Researcher: The target is a Holliday junction resolvase from unclassified Phycisphaerae.

Target sequence: MADRKVHYEAAFEAFLRDRGVPYVAVDEAKKALFSNAALKSFDFVVYSKSGPNLLVDIKGRQRRNQAASGGFQTWCTEQDVTDLLQWQQVFGKDFEAVLVFVYWIDPPLTPEPGMFEHNDRWYLMLGVDLDEYRQHMRRRSARWETVALPAADFRSLARPIEDWL

Starting minibinder sequence: MMKQIRLRSRNELRVIALKILFEVYGYEGKLAEKKREEENGKEVEVYILSVVLAEDAEKVERGEEPEVEEFDVDEGKEINDVIREILKRF

Modelled complex:
């Protein structure tokens, strides 16, 4: 079982625990209920106090040794988007799907919204509504079947994780 | 009285979603099965999740017999409405 071994997901879970936000972590046992050929799953159900419940898929990206002005890696696979949309439909109107980009960053001089320290690593966590991501995404690689947001769209759509809770 | 609810759906993803969500309410989906049934002259696959209170899960595993009900969770029902209805039965 590979649950919680990825430090990006562990940091997000720690953030939720630190803020007292109720959640369910979706592990392999929950996903593999009937078959091995699985629809890609999301990582968390989050019970936001400020808005609708969330279906969260984590996209961890290394951003160590980068200038603060550098661009963000916002890519995911076409399958990630398609599968998460299907889960959003299954869960229904009380749930909203969000892609949460968790950037592993250099320690900040002054922490800003979305930043969190866990196990001696610093992260910047930015969420994008799935429907908005899908509306603005462009193909990144046909060979690898990846999509991404243009930088201007990411800047306008992404919000610190706190804004979602 | 120890109860077990068998949730039936032709949609596998609905059963998986329900399993994920019932953990919040102190229930455990203990047994999943897939079987073929006839409906209107056609064979369909039906996915079944057996749900018990988490505190009863070990008792059922040890062979204590629950009172069993079946509940169809297909079409036209929102997931949260299904959860609310099931919670009333426990």
């Amino acid at each position: 079982m590979a649950d919680r071994k990825v430090h990006y997901e562990a940091a997000f879970e720690a953030f939720l625990r630190d803020r007292g936000v109720p959640y369910v972590a979706v592990d392999e046992a929950k996903k593999a209920l009937f078959s091995n050929a699985a629809l890609k799953s999301f990582d968390f159900v989050v019970y936001s106090k400020s808005g609708p419940n969330l279906l969260v898929d984590i996209k961890g990206r290394q951003r160590r040794n980068q200038a603060a002005s550098g661009g963000f890696q916002t890519w995911c696979t076409e399958q990630d988007v398609t599968d998460l949309l299907q889960w959003q439909q299954v869960f229904g109107k009380d749930f909203e799907a969000v892609l949460v980009f968790v950037y592993w960053i250099d320690p900040p001089l002054t922490p800003e919204p979305g930043m969190f320290e866990h196990n001696d690593r610093w992260y910047l966590m930015l969420g994008v509504d799935l429907d908005e991501y899908r509306q603005h995404m462009r193909r990144r690689s046909a060979r690898w079947e990846t999509v991404a947001l243009p930088a201007a769209d990411f800047r306008s759509l992404a919000r610190p994780i706190e804004d979602w809770l | 009285m120890m109860k077990q609810i068998r949730l039936r759906s032709r949609n596998e993803l609905r059963v998986i979603a329900l399993k994920i969500l019932f953990e919040v309410y102190g229930y455990e989906g203990k047994l999943a099965e897939k079987k073929r049934e006839e409906e209107n002259g056609k064979e369909v696959e039906v996915y079944i999740l057996s749900v018990v209170l988490a505190e009863d899960a070990e008792k059922v595993e040890r062979g204590e017999e629950p009172e069993v009900e079946e509940f169809d969770v297909d079409e036209g029902k929102e997931i949260n409405d299904v959860i609310r209805e099931i919670l009333k039965r426990f």

Modeller: All structures and outcomes here are computer predictions, with nothing measured in a lab.

Researcher: What does E23->W + E78->W do to the starting binder?

Modeller: That candidate underperforms the start in silico. Binder E23, in helix 1, forms a salt bridge with target K30, which tryptophan trades for packing against target V24 and K30. Binder W78, in a loop, rests more fully on target G92 and K93. Losing the charge pair may matter, but the two edits cannot be separated.

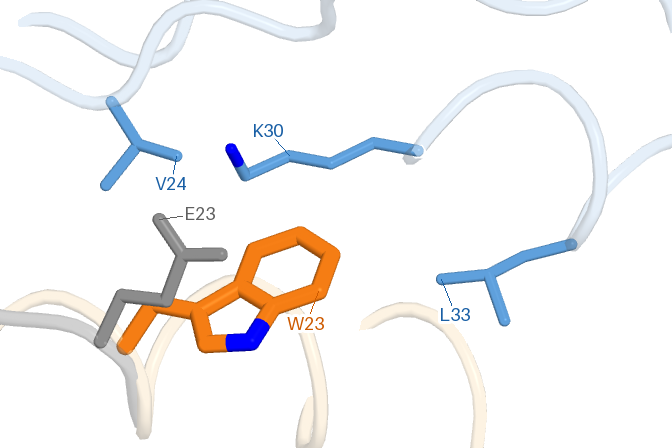
Binder E23->W, with the old side chain in gray, the new one in orange and target V24, K30 and L33 in blue. Here and below, any dashes link polar atoms that lie close in one sampled model; the text goes by what most predictions agree on, which may be fewer bonds.

Researcher: And I79->P, in binder helix 3?

Modeller: It performs about level with the start, so isoleucine stays. Both side chains lie against target F91. Proline often disturbs helices, but this position is at the beginning of one, where its ring is probably easier to accommodate.

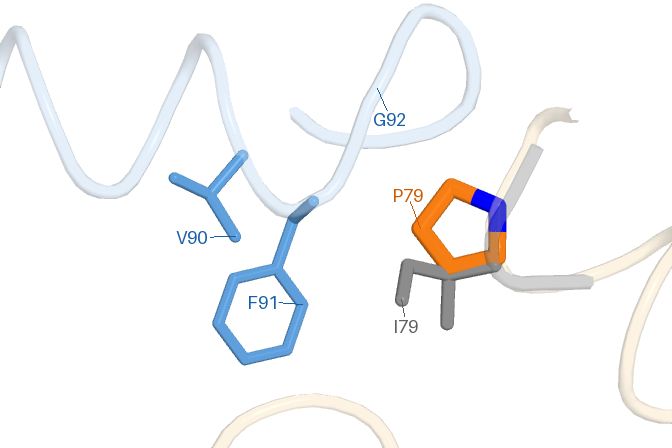
Binder I79->P beside target V90, F91 and G92.

Researcher: How does I20->R in helix 1 fare?

Modeller: It underperforms by a wide margin in silico. Binder I20 sits against target V26 and K30, and with arginine the complex has no reliable predicted arrangement. I infer that a long, positive side chain is unwelcome between a valine and a lysine.

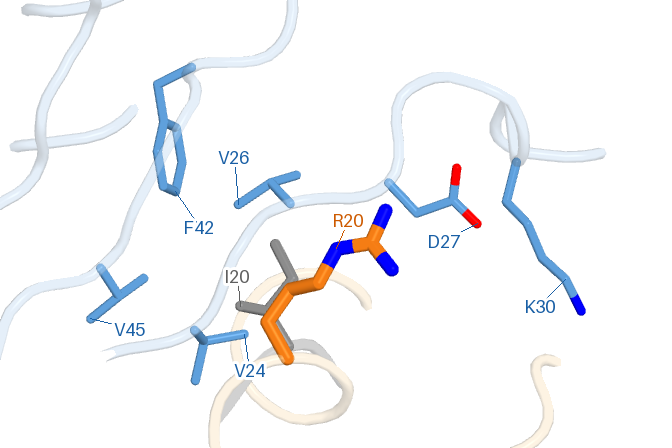
Binder I20->R among target V24, V26, K30, F42 and V45.

Researcher: What about L49->W, on strand 3?

Modeller: The prediction hardly moves, and the edit is dropped. Binder L49 has no consistent contact with the target, and tryptophan only grazes target L33, apparently too little to matter.

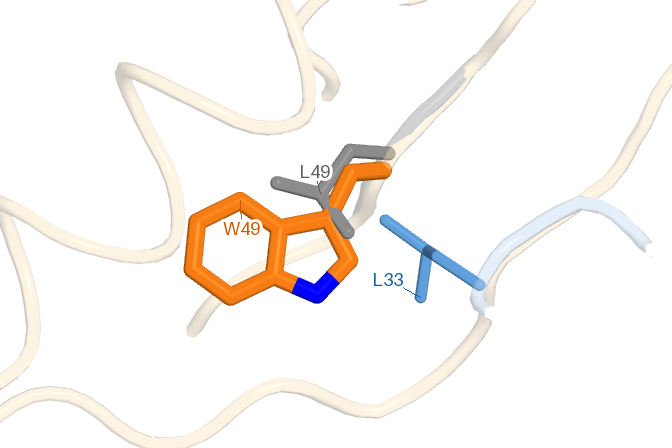
Binder L49->W next to target L33.

Researcher: Take I48->K + I79->A, in strand 3 and helix 3.

Modeller: In silico, this candidate severely underperforms the start, and the binder cannot be placed with confidence. In the starting design, binder I79 touches target F91, while binder I48 makes no lasting contact. Alanine may leave that target ring poorly covered, or lysine may unsettle the binder's sheet.

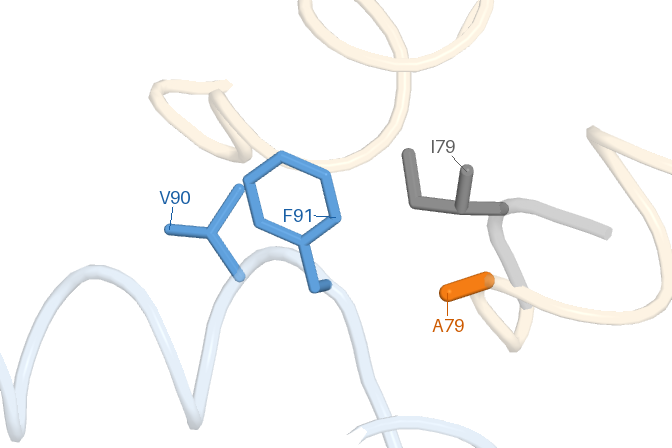
Binder I79->A near target V90 and F91, with the variant laid onto the earlier design's pose.

Researcher: What happens with A17->W + E33->I?

Modeller: The pair underperforms heavily, with no dependable pose predicted. Binder A17, in helix 1, puts its methyl group against target F91, and tryptophan probably needs more room than is available. Binder E33, on strand 2, has no regular target partner, though its edit could contribute too.

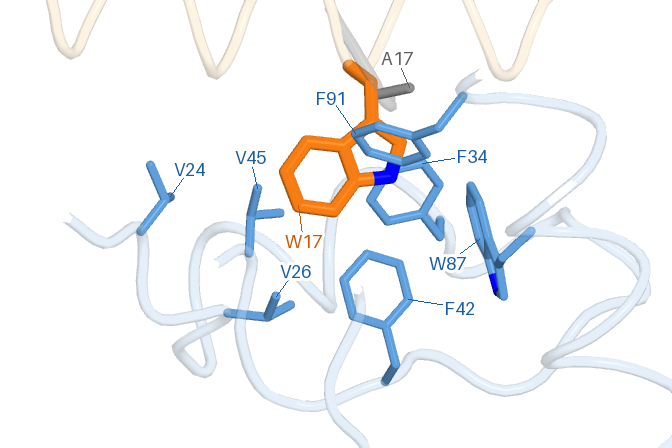
Binder A17->W among target F34, F42, V45, W87 and F91.

Researcher: And E23->R on its own?

Modeller: It outperforms the start in silico and becomes the best design so far. The salt bridge to target K30 goes, but arginine lies along target V24 and A29 and hydrogen bonds to the backbone of target A25. Its long stem and hydrogen-donating tip seem to more than repay the loss.

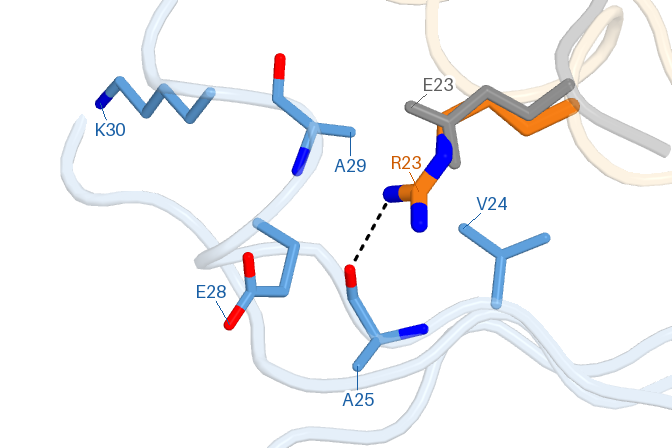
Binder E23->R with target V24, A25, A29 and K30.

Researcher: With that in place, what does V24->R in binder helix 1 do?

Modeller: This candidate outperforms the best design so far in silico and replaces it. The binder's valine touches target V24 and Y47, and arginine keeps only the tyrosine. Nearby, binder A32 takes over from binder L31 against target F34. Arginine can pack favorably on aromatic rings, but the contacts do not clearly explain the gain.

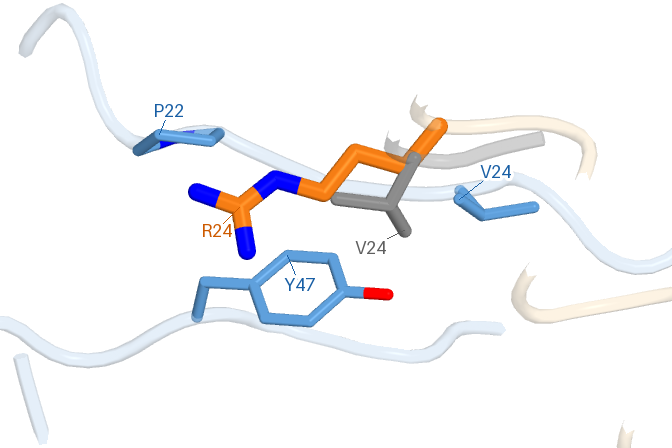
Binder V24->R facing target P22, V24 and Y47.

Researcher: How about E33->R, on strand 2?

Modeller: The computed result is essentially unchanged, so glutamate stays. Either side chain only brushes target F34, which suggests that charge here matters little to the interface.

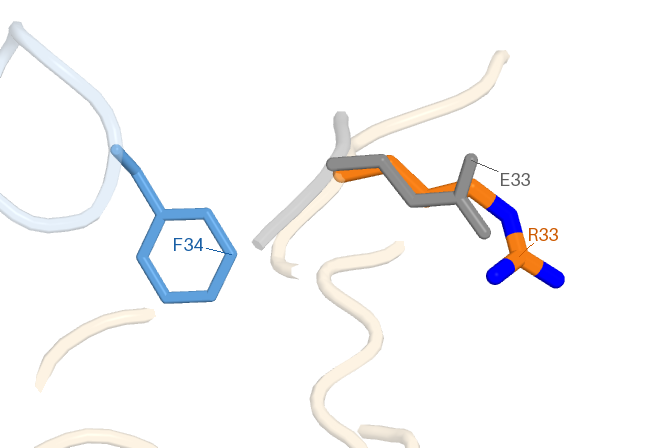
Binder E33->R beside target F34.

Researcher: What comes of R23->E + I83->L?

Modeller: Together they outperform the best design so far in silico, and both are carried forward. Back as glutamate, binder position 23 loses its hydrogen bond to target A25 and only skims target V24, A25 and K30. Binder position 83, in helix 3, makes no firm target contact with either side chain, but its neighbor R84 gains a salt bridge to target D94. Leucine might adjust how that helix sits, although no candidate isolates it.

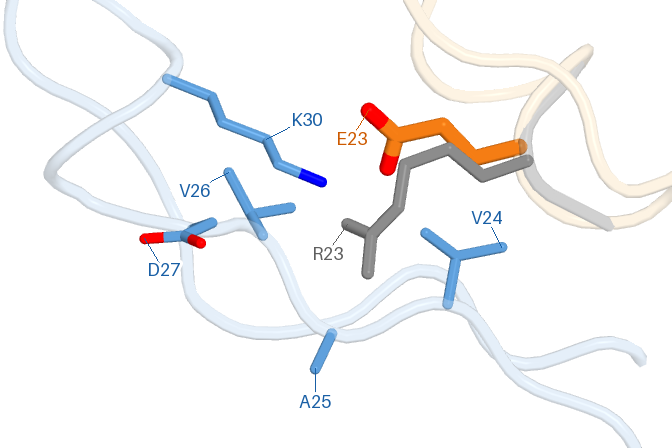
Binder R23->E near target V24, A25 and K30.

Researcher: And K19->I + I48->T?

Modeller: They come out about even in silico and are not kept. In helix 1, binder I19 leans on target L33 as the lysine does, while binder position 48 loses a faint touch on target F34. The packing shifts around them: binder I16 picks up target L33, binder E23 picks up target V24, and binder I20 moves from target V26 to F34, which binder E12 and V15 release. Those gains and losses may cancel.

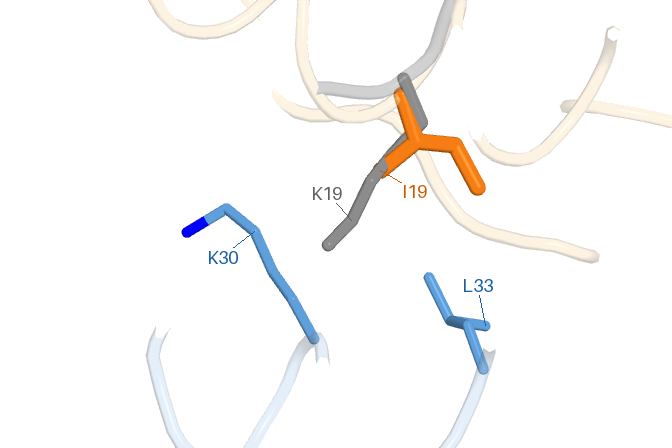
Binder K19->I alongside target K30 and L33.

Researcher: What is the result of L21->M + A32->W + Y47->W + N80->M?

Modeller: That combination greatly underperforms in silico. In helix 1, binder M21 keeps target F91 and F95 and also reaches target Y47. On the binder's strands, both new tryptophans give up packing on target F34. In helix 3, binder M80 touches target D94 without asparagine's hydrogen bond, and binder R84 loses its salt bridge there. Gains elsewhere, including a salt bridge from binder E23 to target K30, do not rescue it. Disturbed packing around the target's aromatic rings is a plausible cause, but no single edit can be blamed.

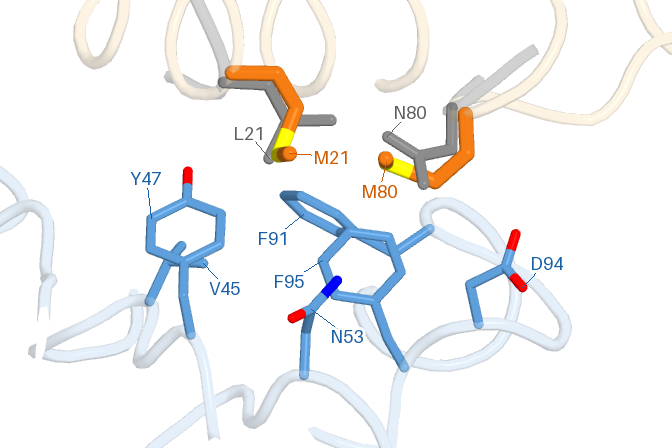
Binder L21->M + N80->M with target Y47, F91, D94 and F95.

Researcher: What about N80->Y alone?

Modeller: It is on a par with the best design so far, which stays as it is. Tyrosine rests on target D94 and F95, while the hydrogen bond from binder N80 and the salt bridge from binder R84, both to target D94, disappear. Those polar links seem dispensable, at least when a ring supplies packing.

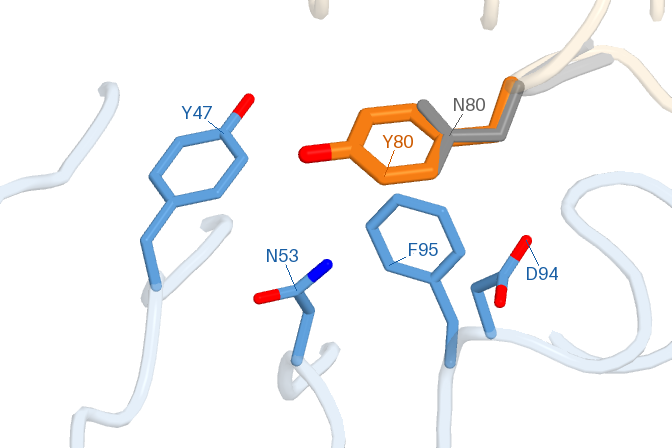
Binder N80->Y near target Y47, N53, D94 and F95.

Researcher: How does A17->M do?

Modeller: It underperforms drastically in silico. Alanine fits against target F91, whereas methionine leaves no trustworthy model of the complex. Methionine is hydrophobic and flexible, so size is the likely problem, which also fits the candidate with tryptophan here.

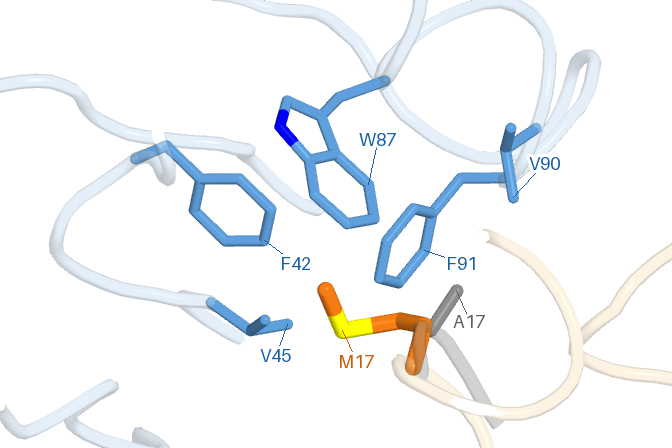
Binder A17->M among target F42, V45, W87, V90 and F91.

Researcher: And S9->L + K19->I + E43->P + E78->Y?

Modeller: This set outperforms the best design so far in silico, and all four edits are kept. In the binder's loop, Y78 still lies against target K93 but lacks glutamate's hydrogen bond to that residue's backbone. Binder I19 stays on target L33, with the same shift in helix 1 packing that accompanies it in the earlier pair. Binder positions 9 and 43, on strands 1 and 3, have no stable target contact before or after. A ring can suit a lysine's hydrocarbon stem, but the contacts do not reveal which edit helps.

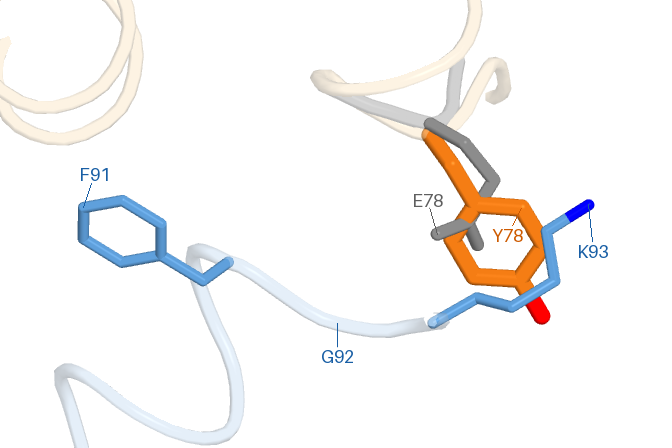
Binder E78->Y beside target F91, G92 and K93.

Researcher: What does L21->F in helix 1 do?

Modeller: In silico it underperforms by a long way, so leucine stays. Binder L21 touches both target F91 and F95. Phenylalanine keeps target F95 but exchanges F91 for Y47, and binder N80 loses its packing on target F95. The larger, rigid ring probably cannot settle where leucine does.

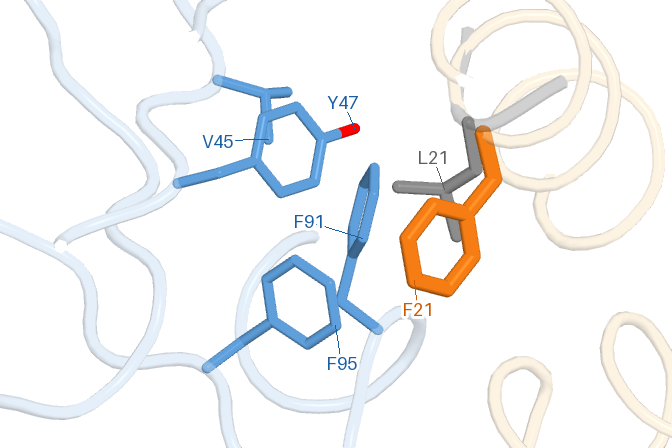
Binder L21->F among target V45, Y47, F91 and F95.

Researcher: Which design is best overall?

Modeller: The one carrying S9->L + K19->I + V24->R + E43->P + E78->Y + I83->L, with position 23 back at its starting glutamate. It far outperforms the start in silico, and its interface is predicted with confidence.

Its sequence: MMKQIRLRLRNELRVIALIILFERYGYEGKLAEKKREEENGKPVEVYILSVVLAEDAEKVERGEEPEVEEFDVDEGKYINDVLREILKRF

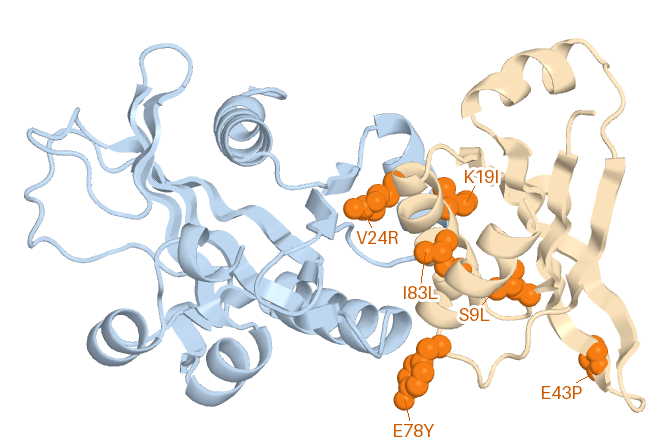
The whole final complex, with the target in pale blue, the binder in pale orange and side chains that differ from the start as orange spheres.

Researcher: What does this target want from a binder?

Modeller: The predictions favor a helix with a closely fitted hydrophobic face. Binder L13 meets target L39, Q86, W87 and V90. Binder I16, I19 and I20 between them cover target L33 and F34, and binder A17 and L21 sit against target F91, with the leucine also reaching F95. The clearest preferences are for a small side chain at binder position 17, a nonpolar one at 20 and leucine's shape at 21.

Around that core, the predictions accept longer, polar side chains. Binder R24 lies on target P22 and Y47, and binder E23 pairs with target K30, though arginine also serves at position 23. Binder Y78 and D81 engage target K93, and binder N80 and R84 engage target D94, although tyrosine is tolerated at 80. Isoleucine or proline at binder position 79 covers target F91.

The changes to avoid, by these predictions, are bulk at binder position 17, arginine at 20 and phenylalanine at 21. A bigger hydrophobic side chain does not reliably improve predicted binding, even facing the target's aromatic residues.